User: The target is A1AO H+ ATPase subunit F from Thermoplasmatales.

Target sequence: MNNICVIGERELITGFKLIGIGDAFEFKDKNDVLRIFNAKKYKYIFLSQSTERYFNENELNILKSSIDPLVIFVPMPGISEEESVFELAKRILGIDIGD

Starting binder: MSEKELKFFALYQLVLSAREMYVENGEESIKALEALIEILRSLSKDEGDPEFVRKLKIVIEQFEKAIKRLKAERERRRKKQ

Structure prediction before any mutation:
Amino acid sequence: MNNICVIGERELITGFKLIGIGDAFEFKDKNDVLRIFNAKKYKYIFLSQSTERYFNENELNILKSSIDPLVIFVPMPGISEEESVFELAKRILGIDIGD
Amino acid sequence: MSEKELKFFALYQLVLSAREMYVENGEESIKALEALIEILRSLSKDEGDPEFVRKLKIVIEQFEKAIKRLKAERERRRKKQ
């Protein structure tokens, strides 16, 4: 999909490539994210939630309020959170991500 | 992590992202969910693991239901205004 990209840790981008997102960028520097965002090449940018700490408040407001491109923050869940999120996803979306 | 485990974890992360978009019900939530469906459909065409394909199809169906609910809610709001 050439209107979608993912930016984040090596493991995140490897997994997203395996599911079909070919435009994947390892996060090294917040300025690379801003460059990709401002280039307006993608309609959807999946951005690792872990990168939020590198942006100032104004930058985060710009990313989080954008409609085009839409920045989707990808959670990095802990083990204990996975069970409660799974139950919520099952109720709302009807998904059972399996063992 | 094995390649299979990475794929399942990525699918799990997409479900988490979709839940947030559905709960937020933001201006672009429907478009984002539709993009996720396009990715999953593309992946299911080339995937050789039947268990993974079955889970992909279940996820796609649930995302489609979520989109219908969001569209119906937005239409209700327009009519009340």

Advisor: All structures and binding effects here are predicted, not measured.

User: Would a mutant with tyrosine in place of the binder's Phe63 be preferred over the starting design?

Advisor: No, neither is predicted to bind better. Phe63, in helix 3, touches target Leu93, whereas tyrosine finds no steady partner. The binder shifts, trading contacts along helix 1.

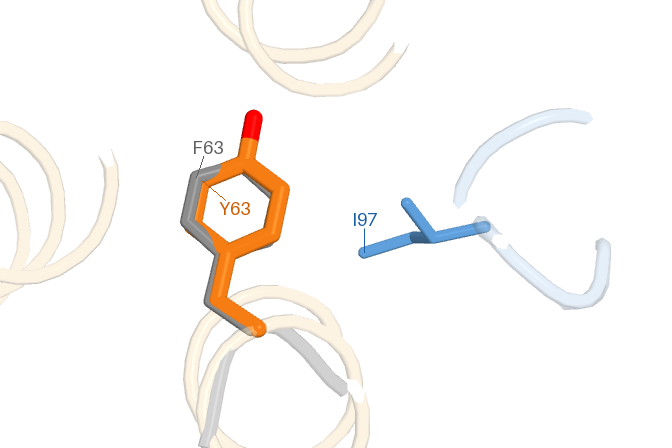
Tyrosine replacing Phe63 near target Ile97, old binder overlaid on the new pose, with the old side chain gray, the new orange and target residues blue. These views use one predicted model apiece and draw its polar contacts as dashes; the text counts only contacts that most of the models share.

User: I only have budget for improvements. Does aspartate in place of Glu28 qualify?

Advisor: It doesn't; predicted binding is flat. The shorter acid in this binder loop keeps target Ile67 but loses Leu70, and the pose shifts.

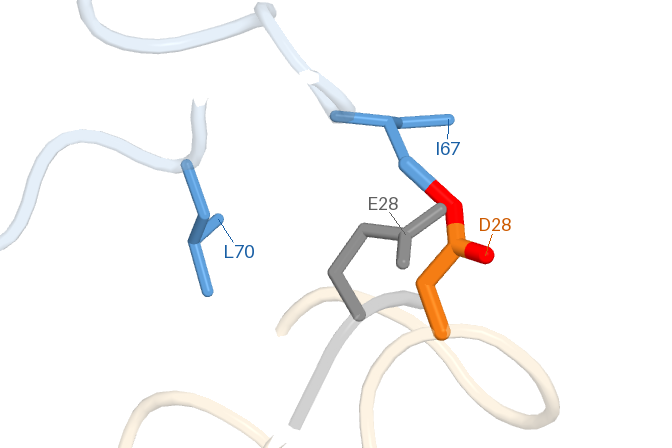
Aspartate replacing Glu28, with target Ile67 and Leu70.

User: Do asparagine in place of Gln13 and glutamine in place of Ile58 reduce affinity?

Advisor: Yes, predicted affinity falls, and no reliable pose emerges. Gln13, in helix 1, lies against target Val74, while Ile58 in helix 3 has no steady partner. Shortening Gln13 is the likelier cause, though this pair cannot establish that.

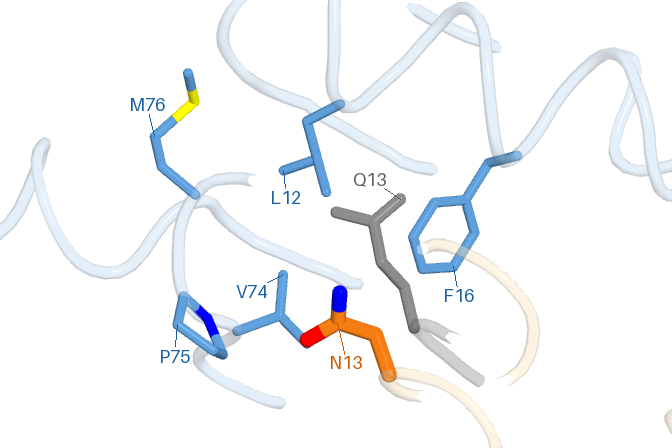
Asparagine replacing Gln13, with target Val74, Pro75 and Met76.

User: How do alanine in place of Leu14 and leucine in place of Val15 affect affinity?

Advisor: They probably lower it, leaving the pose uncertain. In helix 1, Leu14 meets the target's hydrophobic Phe16, Ile19 and Phe46, while Val15 grazes its Ala89 and Leu93. Alanine may leave a cavity, or leucine may crowd its neighbors.

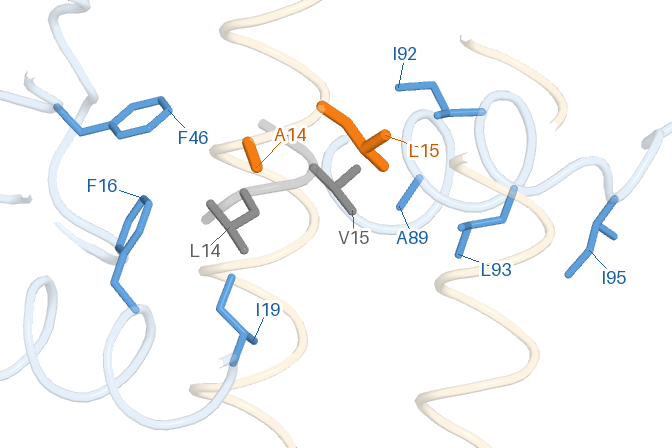
Alanine replacing Leu14 and leucine replacing Val15, with target Phe16, Phe46, Ala89 and Leu93.

User: I'm considering ordering alanine in place of Leu16. Better or worse?

Advisor: Better; predicted binding improves, making this the working design. Leu16, in helix 1, touches target Pro75 and Pro77. Alanine keeps only Pro75, and binder Tyr12 also loses Pro77. These losses don't explain the gain, though less bulk may let the helix settle.

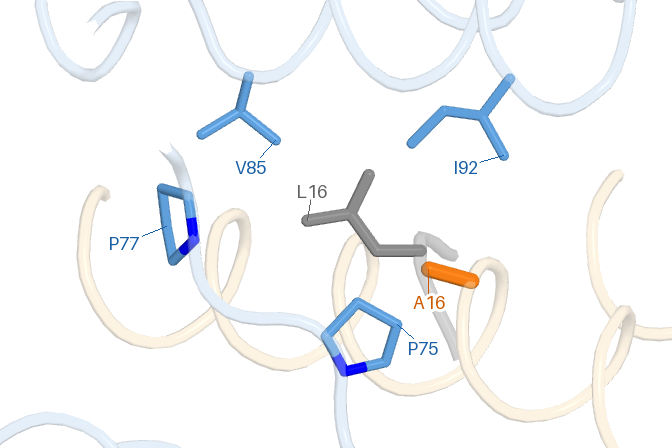
Alanine replacing Leu16, with target Pro75 and Pro77.

User: Would lysine in place of Ala32 be preferred over the working design?

Advisor: Yes, it is predicted to bind far better and is carried forward. Ala32, in helix 2, touches target Tyr44. Lysine instead lies along target Leu70 and Ile72 and hydrogen-bonds to the backbone of Lys64 and Val71. Its long carbon chain and terminal amine seem suited to crossing hydrophobic surface to reach backbone oxygens. Binder Ser17 also gains a hydrogen bond to target Phe73's backbone, and binder Glu20 to target Gln49.

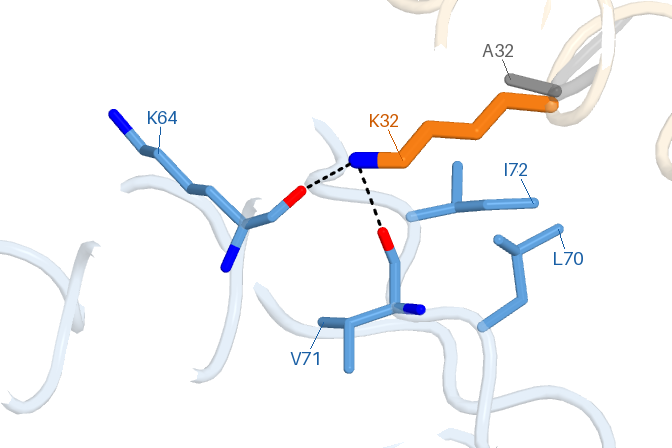
Lysine replacing Ala32, with target Lys64, Leu70, Val71 and Ile72, old binder overlaid on the new pose.

User: Does valine in place of Lys7 earn a place in my budget?

Advisor: It doesn't; predicted binding drops sharply, with no dependable pose. Lys7, in helix 1, rests against target Leu18 and Ile19. Short, branched valine may lack that reach and is less favorable in helices.

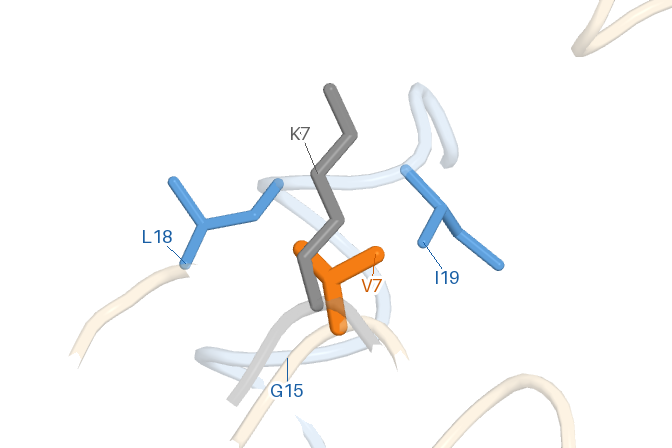
Valine replacing Lys7, with target Leu18 and Ile19, mutant overlaid on the earlier pose.

User: Do isoleucine in place of Val15 and arginine in place of Glu28 reduce affinity?

Advisor: No, predicted affinity holds steady. Isoleucine keeps valine's contact with target Ala89. Arginine retains the loop's contact with target Ser65 and adds a hydrogen bond to its backbone, but binder Lys32 loses its bond to target Lys64, perhaps offsetting that.

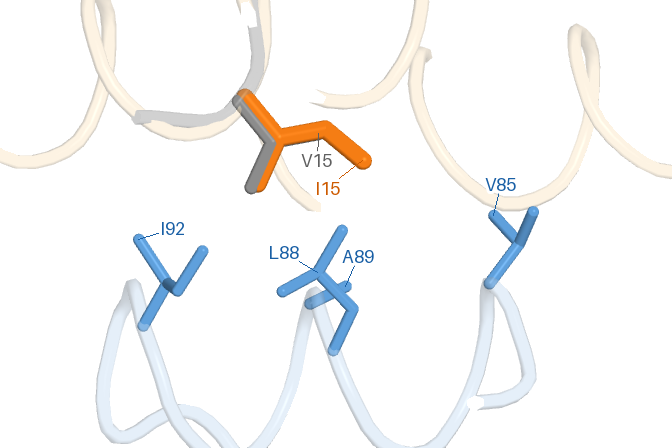
Isoleucine replacing Val15, with target Leu88, Ala89 and Ile92.

User: How do methionine in place of Leu43 and tryptophan in place of Gln62 affect affinity?

Advisor: They probably lower it. In helix 2, methionine keeps target Ile19 but loses Gly20. In helix 3, tryptophan keeps target Ile97 but loses Ala89 and Ile95. Either may fit less snugly.

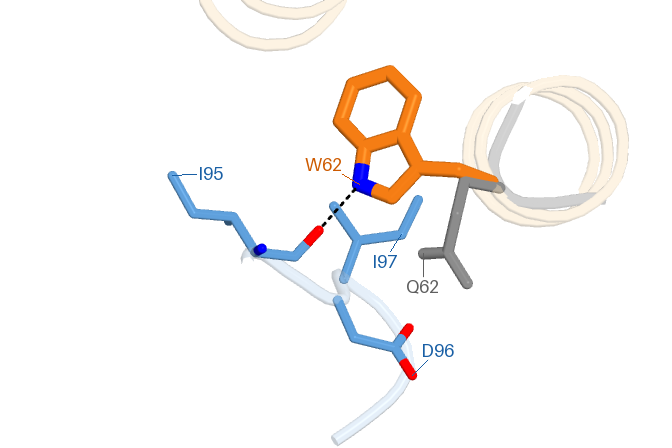
Tryptophan replacing Gln62, with target Ile95 and Ile97, old binder overlaid on the new pose.

User: Should I order threonine in place of Ala10 with methionine in place of Glu20?

Advisor: Yes, predicted binding improves, and both join the working design. In helix 1, threonine keeps alanine's contacts with target Gly15, Phe16 and Ile19. Methionine gives up glutamate's hydrogen bond to target Gln49 but lies against it and Pro75. Binder Leu6 also gains target Thr14 and Gly15, while some contacts elsewhere disappear. Fuller packing may help, but neither change can be credited alone.

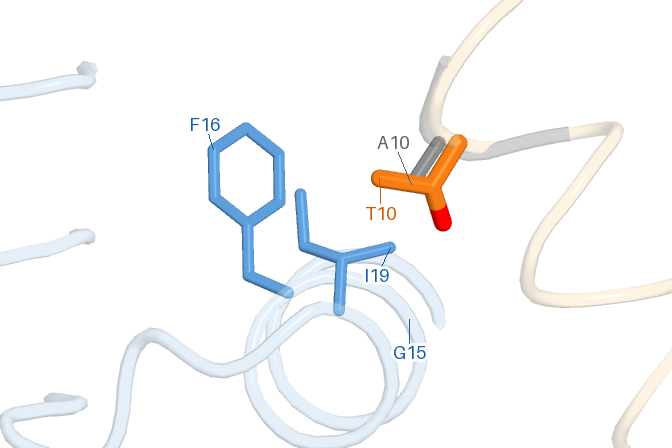
Threonine replacing Ala10, with target Gly15, Phe16 and Ile19.

User: Would methionine in place of Ala35 with lysine in place of Ile58 be preferred?

Advisor: No, the working design is predicted to bind better. Methionine in helix 2 touches target Tyr44, as alanine does, and position 58 still has no steady partner. Binder Arg19 loses target Leu88, and binder Leu43 loses target Met1. Which change is responsible is unclear.

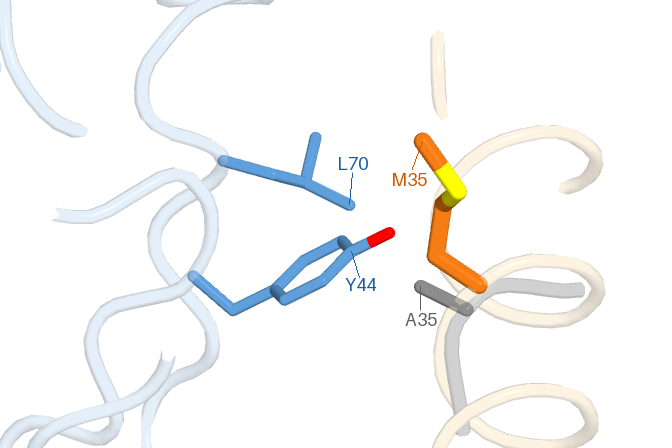
Methionine replacing Ala35, with target Tyr44 and Leu70.

User: Does glycine in place of Gln13 qualify for my budget?

Advisor: It doesn't; predicted binding goes down. Glutamine touches target Val74 and hydrogen-bonds to Pro75's backbone, whereas glycine only brushes that stretch and may loosen the helix. Together with the asparagine mutant, this suggests that reach matters here.

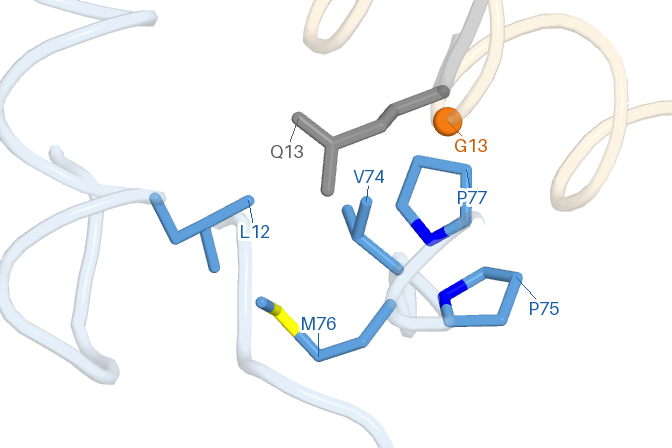
Glycine replacing Gln13, with target Val74, Pro75 and Pro77.

User: Does proline in place of Ala18 reduce affinity?

Advisor: Yes, predicted affinity falls steeply. Neither residue has a steady target contact, but proline probably distorts helix 1. Binder Ala16 loses target Pro75, and the hydrogen bonds from binder Ser17 and Lys32 to target Phe73 and Lys64, respectively, disappear.

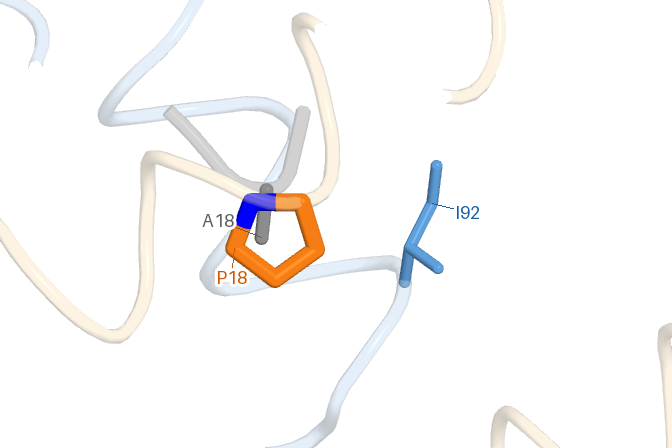
Proline replacing Ala18, near target Ile92.

User: How do glutamine in place of Tyr12 and valine in place of Gln62 affect affinity?

Advisor: They probably leave it unchanged. In helix 1, glutamine trades target Pro77 for Leu88 and a hydrogen bond to Glu81's backbone. Valine keeps target Leu93 and adds Ala89 and Ile97. Binder Arg19 and Met20 lose target Leu88 and Gln49, respectively, possibly cancelling the gains.

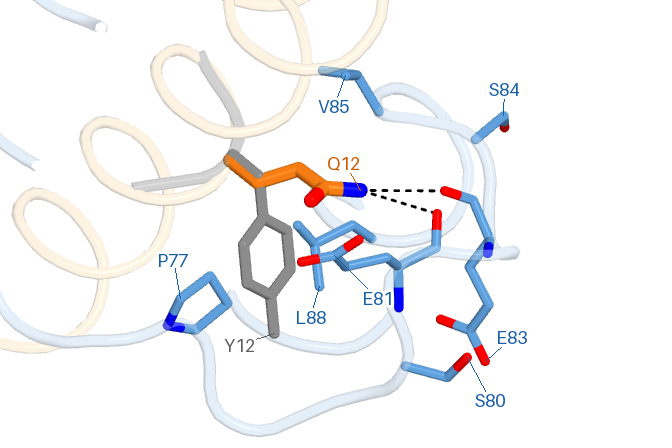
Glutamine replacing Tyr12, with target Pro77, Glu81 and Leu88.

User: If I order threonine in place of Ser17 with arginine in place of Glu61, is binding better or worse?

Advisor: Worse; predicted binding drops. Serine in helix 1 hydrogen-bonds to target Phe73's backbone, while threonine only skims that strand, perhaps hindered by its extra methyl. Position 61 in helix 3 has no steady partner either way, though the charge reversal could contribute.

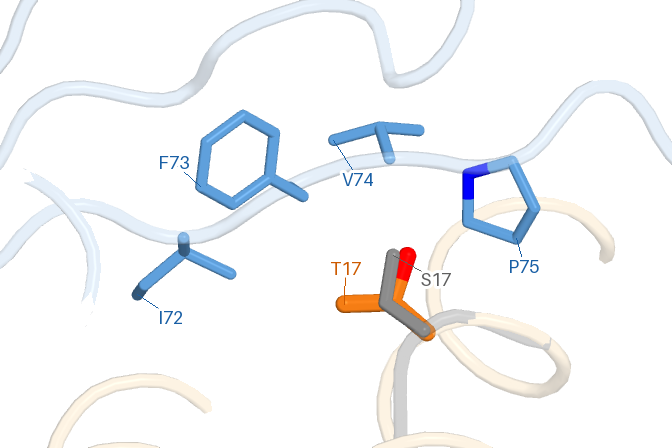
Threonine replacing Ser17, with target Ile72, Phe73 and Val74.

User: Would leucine in place of Lys31 be preferred?

Advisor: No, predicted binding is about equal. Lysine in helix 2 grazes target Ile67 and Leu70, and leucine sits firmly against both, without evident benefit.

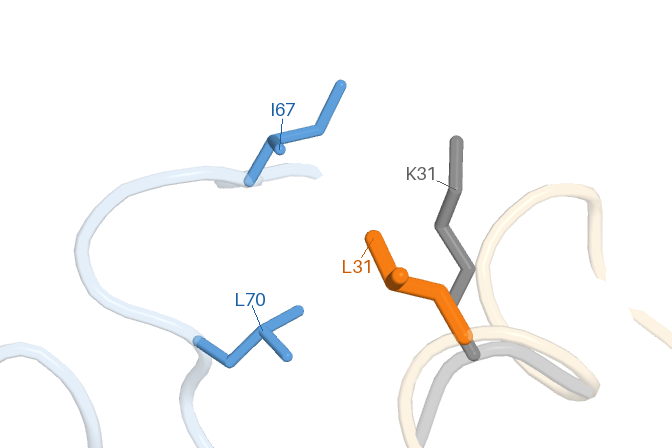
Leucine replacing Lys31, with target Ile67 and Leu70.

User: Which design comes out best, and what does this target want?

Advisor: The best carries Thr10, Ala16, Met20 and Lys32. It is predicted to bind far better than the start, with a confidently modelled interface.

Final binder: MSEKELKFFTLYQLVASARMMYVENGEESIKKLEALIEILRSLSKDEGDPEFVRKLKIVIEQFEKAIKRLKAERERRRKKQ

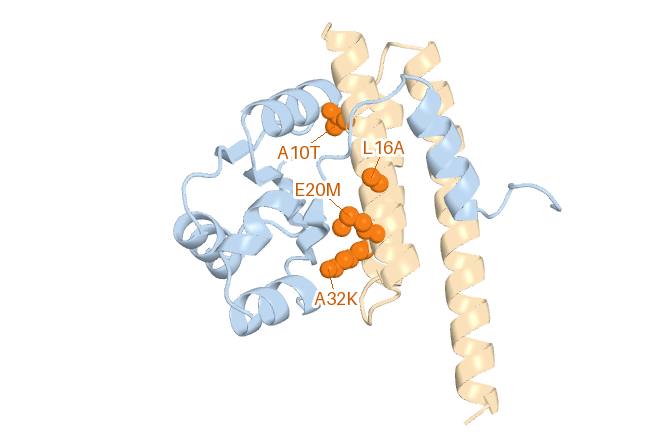
The whole final complex, target pale blue and binder pale orange, with changed side chains as orange spheres.

The predictions favor an unbroken helix 1 covering the target's hydrophobic Phe16, Leu18, Ile19 and Phe46, using long Lys7, compact Thr10 and nonpolar Leu14. Along target Phe73 to Pro75, they favor Gln13 and Ser17 for backbone hydrogen bonds, small Ala16, and Met20, whose support comes only together with Thr10. In helix 2, they favor Lys32, the source of the largest gain, reaching across target Leu70 and Ile72 to the backbone.

They disfavor proline at binder position 18, valine at 7 and glycine at 13. Paired changes also suggest caution about shrinking Leu14, branching Ser17, enlarging Ala35 or replacing Leu43. The changes tried at binder positions 28, 31 and 63 make little predicted difference.